# A helical minibinder against an anti-sigma factor antagonist

The starting design was a 72-residue minibinder that laid its first two helices against a mostly helical face of its target, an anti-sigma factor antagonist from Actinomycetota. All structures and binding effects described here were computed, and none was measured.

Target sequence: MDTFGTTASRSNGTAVVAVRGDVDLYTAPRLWEEIDAAIAGTPHELVIDLSGVSFLDSSGLSVLVKAHKRLRPVEGTVVIRGAAEQVYMALEISKLTSVLTVEAPARRSAT

Starting binder: MELSPDDRLFLAVFRRAYREDPELMLEIVAAVYEEGDERKAEIIRSYAPEMPEEDREAVLRRMEEARRRAAQ

In silico complex, binder last:
């Protein structure tokens, strides 16, 4: 609850929004506000870093869909990075791993 | 039909894609059928009658494309 947070940075057309804590009905609007601000700069690439996210429900997944929609008219790319196993499972259950750009976990690159 | 929590999560994302990004919705349909996810295919079929006819036709076309690709 009080552990939810976002940080944002921008460099050379890449915007990074890092998220920590739970993304649910109560925190999703705050995440969207940060993403919306990042998109206003019309980045070529928006990285949504989920490495600090412990829980993500349909409200959070809907934010990812909305970000994807908002960048498409300007030909920007949304990249989902760092999802831990249970967050990655939510992306798989919703089919977002099949239709969005979702990076594999870095630790599993060997095989 | 009786929806589990996982089914509800998928349906919520599918409905949001349909409203906001129909191209993404169609890619989700294709992935479901190409991967043979029968449970999600059943959910899509149960939701399709709530759509306008032209949207249903687009979904059916995408399903058929995916089925043919999987058969090759």
């Amino acid at each position: 609850m009080d552990t939810f947070g976002t940080t944002a940075s921008r460099s050379n057309g890449t915007a990074v929004v890092a998220v920590r804590g739970d993304v649910d009905l109560y925190t999703a609007p705050r995440l969207w506000e940060e993403i919306d601000a990042a998109i206003a700069g019309t980045p070529h690439e928006l990285v949504i870093d989920l490495s600090g996210v412990s829980f993500l429900d349909s409200s959070g997944l809907s934010v990812l869909v909305k970000a994807h929609k908002r960048l498409r008219p300007v030909e920007g790319t949304v990249v989902i990075r760092g999802a831990a196993e249970q967050v990655y499972m939510a992306l798989e259950i919703s089919k977002l791993t099949s239709v969005l750009t979702v990076e594999a976990p870095a630790r599993r690159s060997a095989t | 039909m009786e929806l589990s929590p996982d089914d509800r999560l998928f349906l919520a994302v599918f409905r949001r894609a349909y409203r906001e990004d129909p191209e993404l919705m169609l890619e989700i349909v294709a992935a479901v059928y190409e991967e043979g996810d029968e449970r999600k295919a059943e959910i899509i079929r149960s939701y399709a009658p709530e759509m306008p006819e032209e949207d249903r036709e687009a979904v059916l076309r995408r399903m058929e494309e995916a089925r043919r690709r999987a058969a090759q």

On binder helix 1, L9, F10 and V13 covered a target patch that included L61, A90, I93, S94 and L96. On helix 2, L24, E27 and I28 rested against target V99. Binder E20 and D21 paired with target K69 and R72 at one edge, while binder E35 and D37 paired with target K95 at the other. A script chose the changes, making each candidate from the incumbent, the best design up to that point.

## Helix 1 and its neighbors

The first candidate changed E to N at position 2, S to N at position 4 and R to E at position 16. We would expect it to bind far more strongly than the starting design, and it became the incumbent. Neither terminal position touched the target steadily. R16 had held a positive charge near target K66; E16 kept the packing on target S62 without that repulsion, and binder E20 now reached K66. Charge relief was the likeliest explanation, though it was not tested alone.

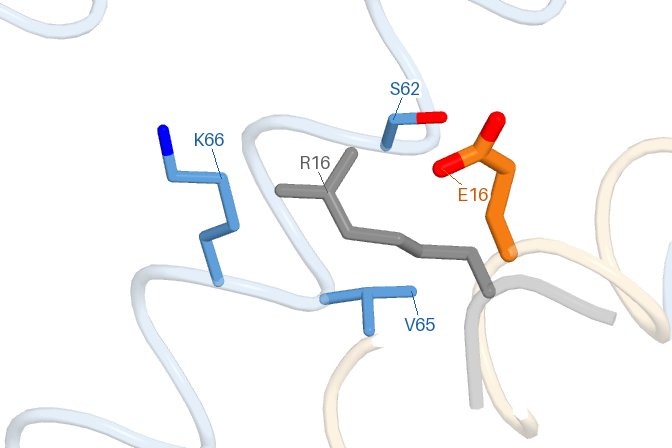
R to E at position 16 near target S62, V65 and K66, with the old side chain gray, the new one orange and target residues blue. Throughout, dashed lines are the polar contacts of just the one model drawn; only those that persist from model to model count as bonds in the text.

Next came D to M at position 6, F to Y at position 10 and A to I at position 31. This candidate was predicted to be a much weaker binder than the incumbent. D6 had packed on target I93, and F10 on S94 and K95. The candidate had no reliable placement, so its contacts could not explain the loss.

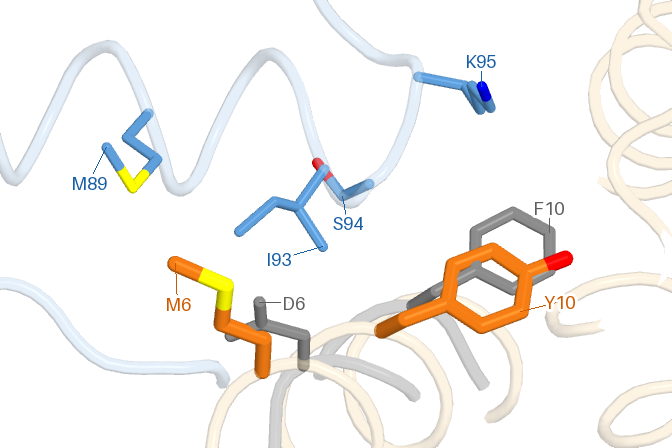
F to Y at position 10 and D to M at position 6, beside target I93, S94 and K95.

With L to Y at position 9, V to M at position 13 and E to H at position 35, the modelled binder held the target far more loosely. Y9 hydrogen-bonded to the backbone of target L56 but gave up S58 and L61, and M13 shifted from target L96 toward D57 and S58. H35 lost the salt bridge to target K95. The larger side chains may have displaced helix 1, since binder E16 and E20 also lost packing.

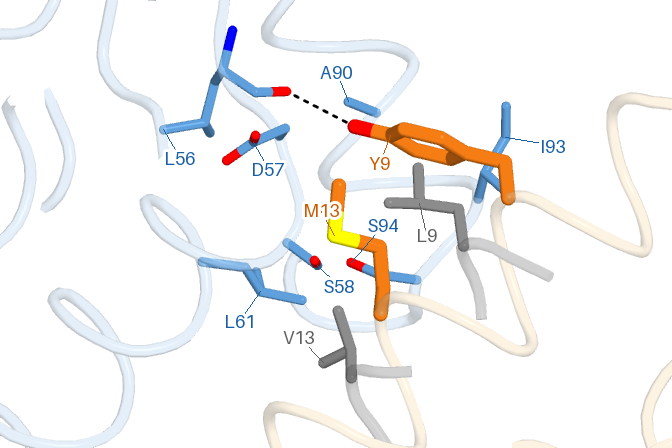
L to Y at position 9 and V to M at position 13, among target L56, S58, L61 and I93.

Changing L to Y at position 9, A to V at position 12 and E to D at position 23 seemed to diminish predicted affinity greatly. V12 gained packing on target S58, and D23 preserved a salt bridge to R72. Y9, however, only grazed target I93 and S94, suggesting that the ring could not sit where leucine had.

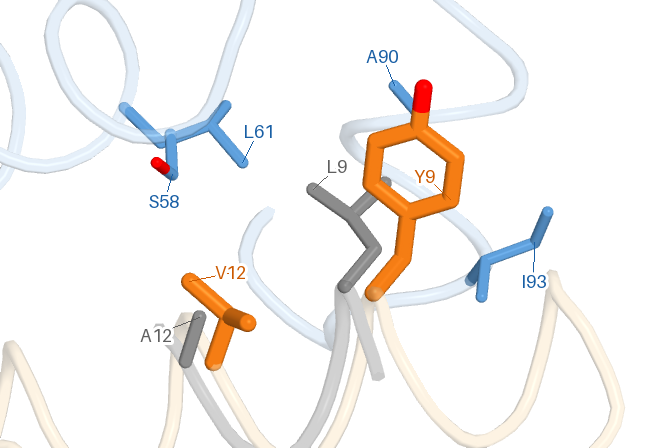
L to Y at position 9 and A to V at position 12, with target S58, L61, A90 and I93.

For D to M at position 6, V to L at position 13 and E to Y at position 27, computed affinity was far lower than the incumbent's. No dependable pose emerged. V13 had nestled against target L61, S94 and L96, where leucine may have been too long, but either other change could have been responsible.

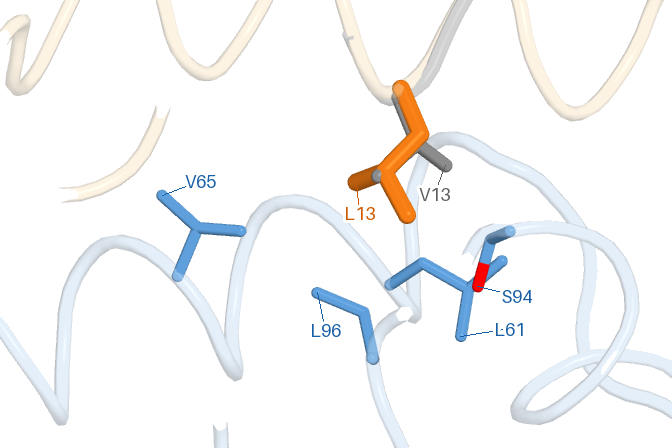
V to L at position 13, laid onto the incumbent's pose near target L61, V65, S94 and L96.

## The charged edges and the adjoining surface

The following candidate took E to A at position 20, D to S at position 21 and E to D at position 35. We would expect much weaker binding. A20 kept a backbone hydrogen bond to target K69 but left K66, and S21 reduced the R72 salt bridge to a hydrogen bond. The shorter D35 still paired with target K95 but missed S98. Both charge and reach probably mattered here.

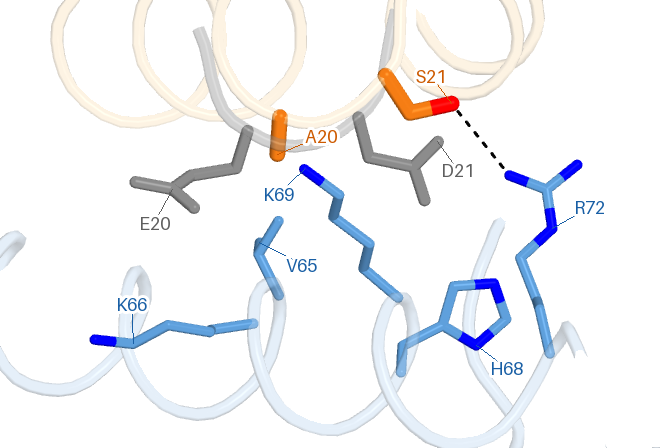
E to A at position 20 and D to S at position 21, facing target K66, K69 and R72.

The candidate with L to H at position 9, E to K at position 16 and E to D at position 23 was a far weaker binder in the prediction. It could not be placed with confidence. Plausibly, histidine was too polar for leucine's site, and lysine restored the repulsion with target K66.

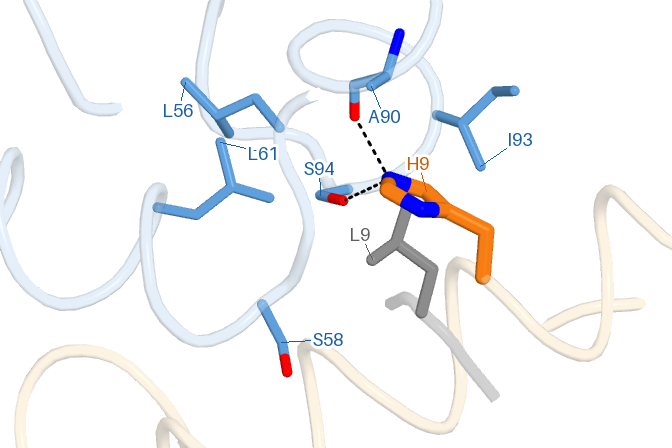
L to H at position 9, with target S58, L61, A90 and I93.

After D to R at position 6, D to E at position 21 and E to Y at position 35, the binder was predicted to hold on much more loosely. R6 still packed on target I93, and E21 retained K69 and R72. Y35 packed on target S98 but could not form a salt bridge with K95. That loss, together with added positive charge facing a basic surface, may have accounted for the drop.

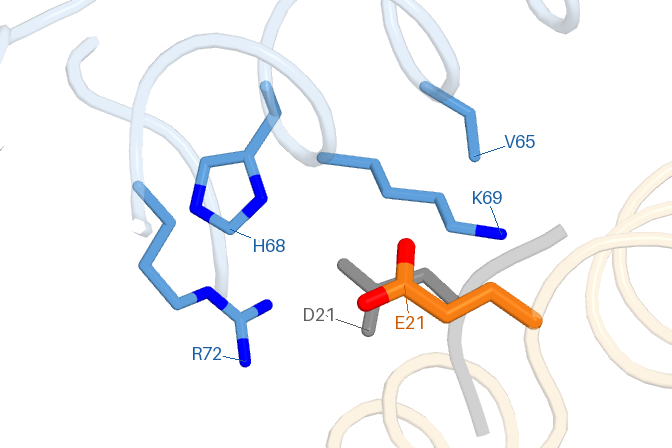
D to E at position 21, near target H68, K69 and R72.

Changing E to K at position 27, A to V at position 31 and D to S at position 37 appeared to diminish modelled affinity. K27 stayed on target V99, and V31 gained S98. But S37 lacked aspartate's salt bridge to target K95, and binder I28 and V32 also came away from that lysine. The new packing apparently did not make up for uncovering it.

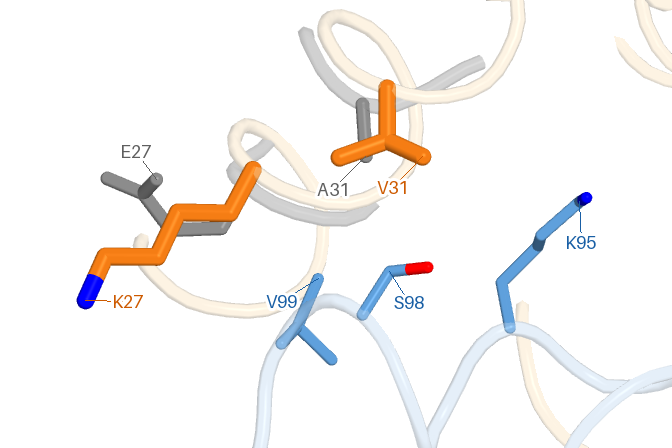
A to V at position 31 and E to K at position 27, beside target K95, S98 and V99.

## Along helices 1 and 2

With L to K at position 9, E to D at position 16 and E to S at position 23, predicted affinity was far below the incumbent's. D16 hydrogen-bonded to target S62, and S23 traded the R72 salt bridge for a hydrogen bond. K9 abandoned leucine's packing and merely brushed target S94, as might be expected of a charge at a largely nonpolar site.

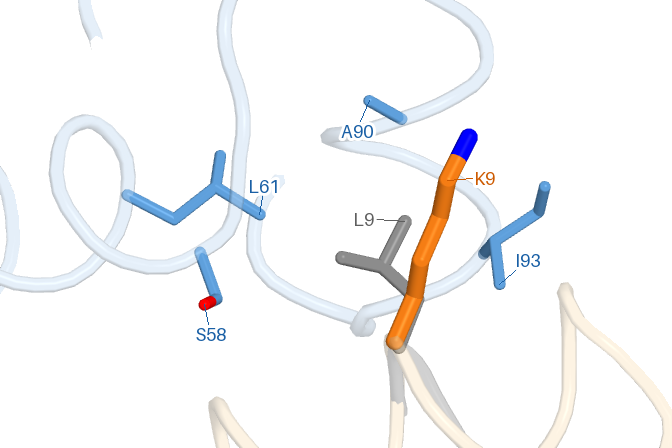
L to K at position 9, with target S58, L61, A90 and I93.

For A to I at position 17, V to Y at position 32 and E to R at position 35, we would expect far weaker binding. The pose was too uncertain to interpret. V32 and E35 had both contacted target K95, so bulk and positive charge there were reasonable suspects.

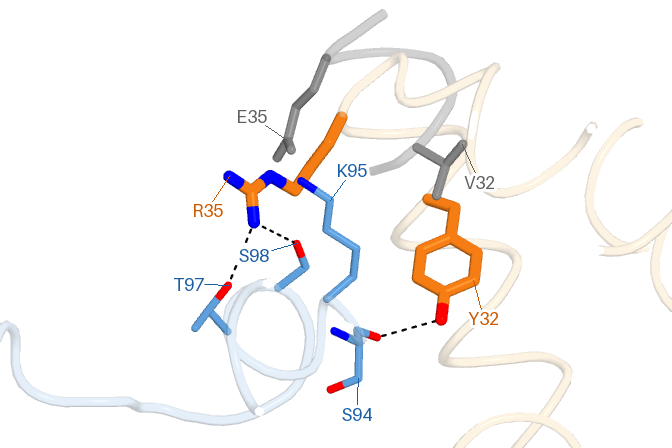
E to R at position 35 and V to Y at position 32, around target K95 and S98.

Another candidate combined A to I at position 12, L to P at position 24 and K to L at position 40. It was computed to be a much weaker binder, with no settled placement. L24 had packed on target V65, H68 and V99, and binder K40 on I93 and K95. Proline, lacking a backbone amide hydrogen, may also have distorted helix 2.

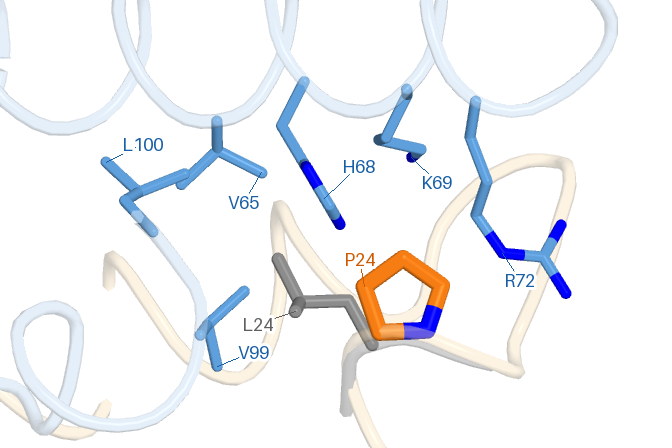
L to P at position 24, opposite target V65, H68 and V99.

Given E to D at position 16, D to E at position 21 and E to I at position 27, the modelled binder attached far more loosely. D16 exchanged packing on target S62 for a hydrogen bond, and E21 kept R72 but left K69. I27 packed on target V99 while binder I28 lost it. These small shifts did not readily explain so large a drop.

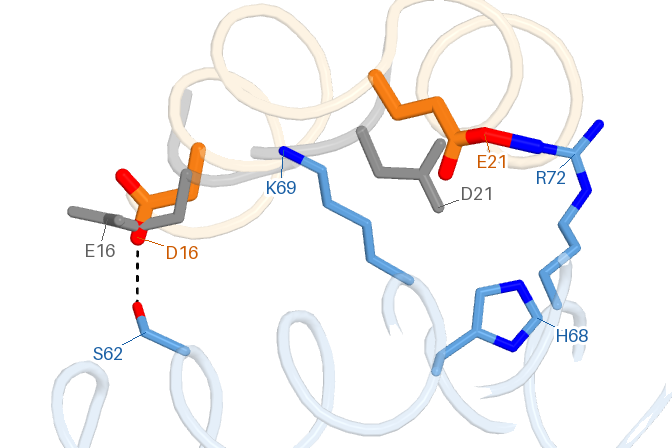
D to E at position 21 and E to D at position 16, with target S62, K69 and R72.

Changing F to L at position 10, E to A at position 16 and E to P at position 27 seemed to cut predicted affinity sharply. A16 packed on target S62 and V65, but L10 no longer reached K95, and P27 scarcely met V99. Binder I28, E35 and D37 also lost interactions, consistent with proline unsettling helix 2.

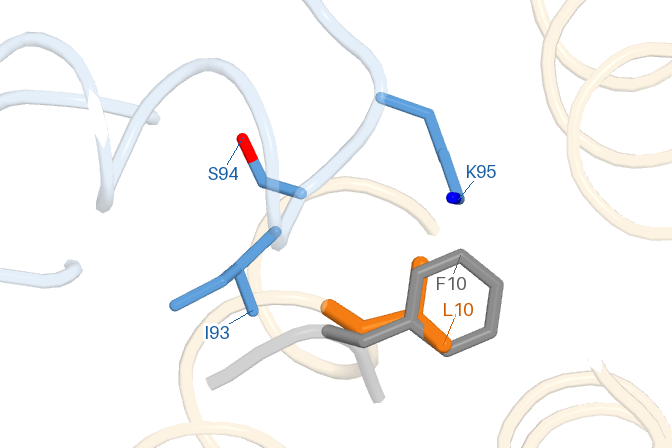
F to L at position 10, beside target I93, S94 and K95.

## The periphery and the central patch

With R to E at position 15, Y to F at position 47 and P to S at position 52, computed affinity was higher, and this candidate became the incumbent. None of these positions contacted the target steadily, before or after. Binder E20 moved from packing on target K66 to a salt bridge with K69. A more negative binder may have suited this basic face, but the contacts left the cause open.

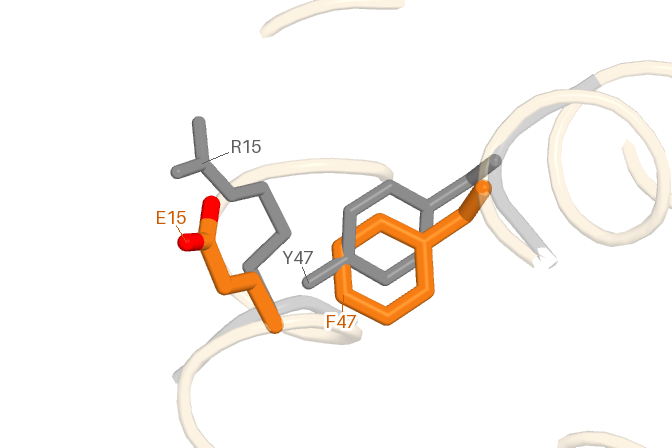
R to E at position 15 and Y to F at position 47, with no target residue close enough to draw.

For L to F at position 9, E to D at position 23 and A to S at position 31, we would expect binding far weaker than the new incumbent's. F9 swapped target S58 for D57 and S94, D23 paired with R72, and S31 hydrogen-bonded to S98. Meanwhile, binder E35 lost S98 and D37 lost its packing on K95. The added contacts may have come at the expense of overall fit.

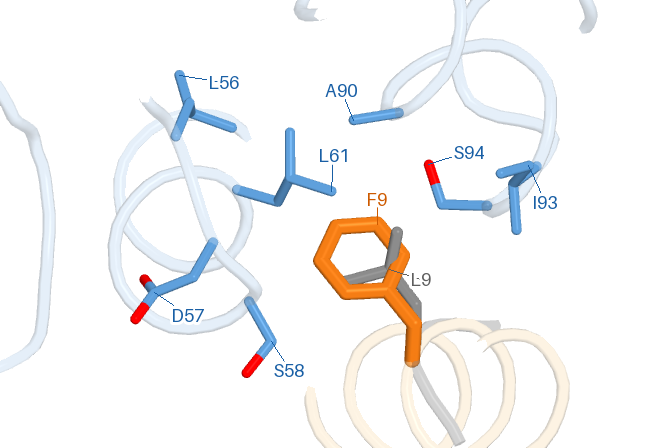
L to F at position 9, among target D57, L61, A90, I93 and S94.

The candidate with L to Y at position 9, V to E at position 13 and E to K at position 27 was predicted to be a far weaker binder. It lacked a trustworthy pose. Burying glutamate where valine had met target L61 and L96 would probably have been costly, especially beside a bulky tyrosine.

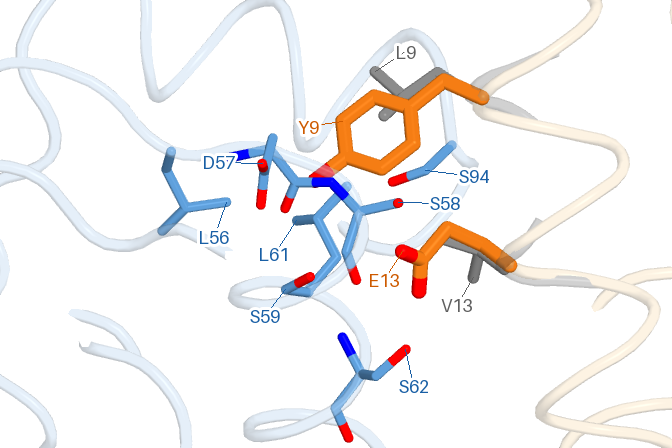
L to Y at position 9 and V to E at position 13, laid onto the incumbent's pose near target D57, S58, L61 and S94.

## What this target wants

The best design carried N2, N4, E15, E16, F47 and S52. It had a confidently modelled interface and was predicted to bind far better than the start.

Final binder: MNLNPDDRLFLAVFEEAYREDPELMLEIVAAVYEEGDERKAEIIRSFAPEMSEEDREAVLRRMEEARRRAAQ

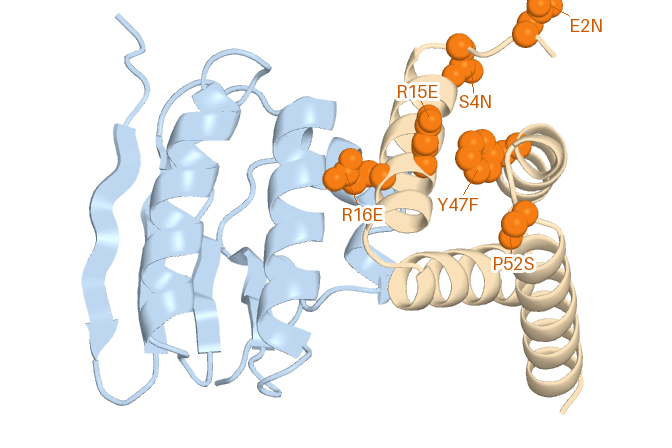
The final complex, with the target pale blue, the binder pale orange and side chains that differ from the start as orange spheres.

Because changes always came in groups, preferences at single positions remain inferences. The predictions favor keeping the binder's nonpolar center: leucine at 9 against target L61, A90 and I93, phenylalanine at 10 against S94 and K95, and a compact valine at 13 against L61 and L96. Binder L24 and I28 extended that packing to target V99.

Around this center, they favor acidic binder residues: glutamate at 16 near target K66, E20 and D21 for K69 and R72, and E35 and D37 for K95, which binder V32 and K40 also covered. They disfavor rings or charges at position 9, longer side chains at 13, positive charges at 16 or 35, and proline in helix 2.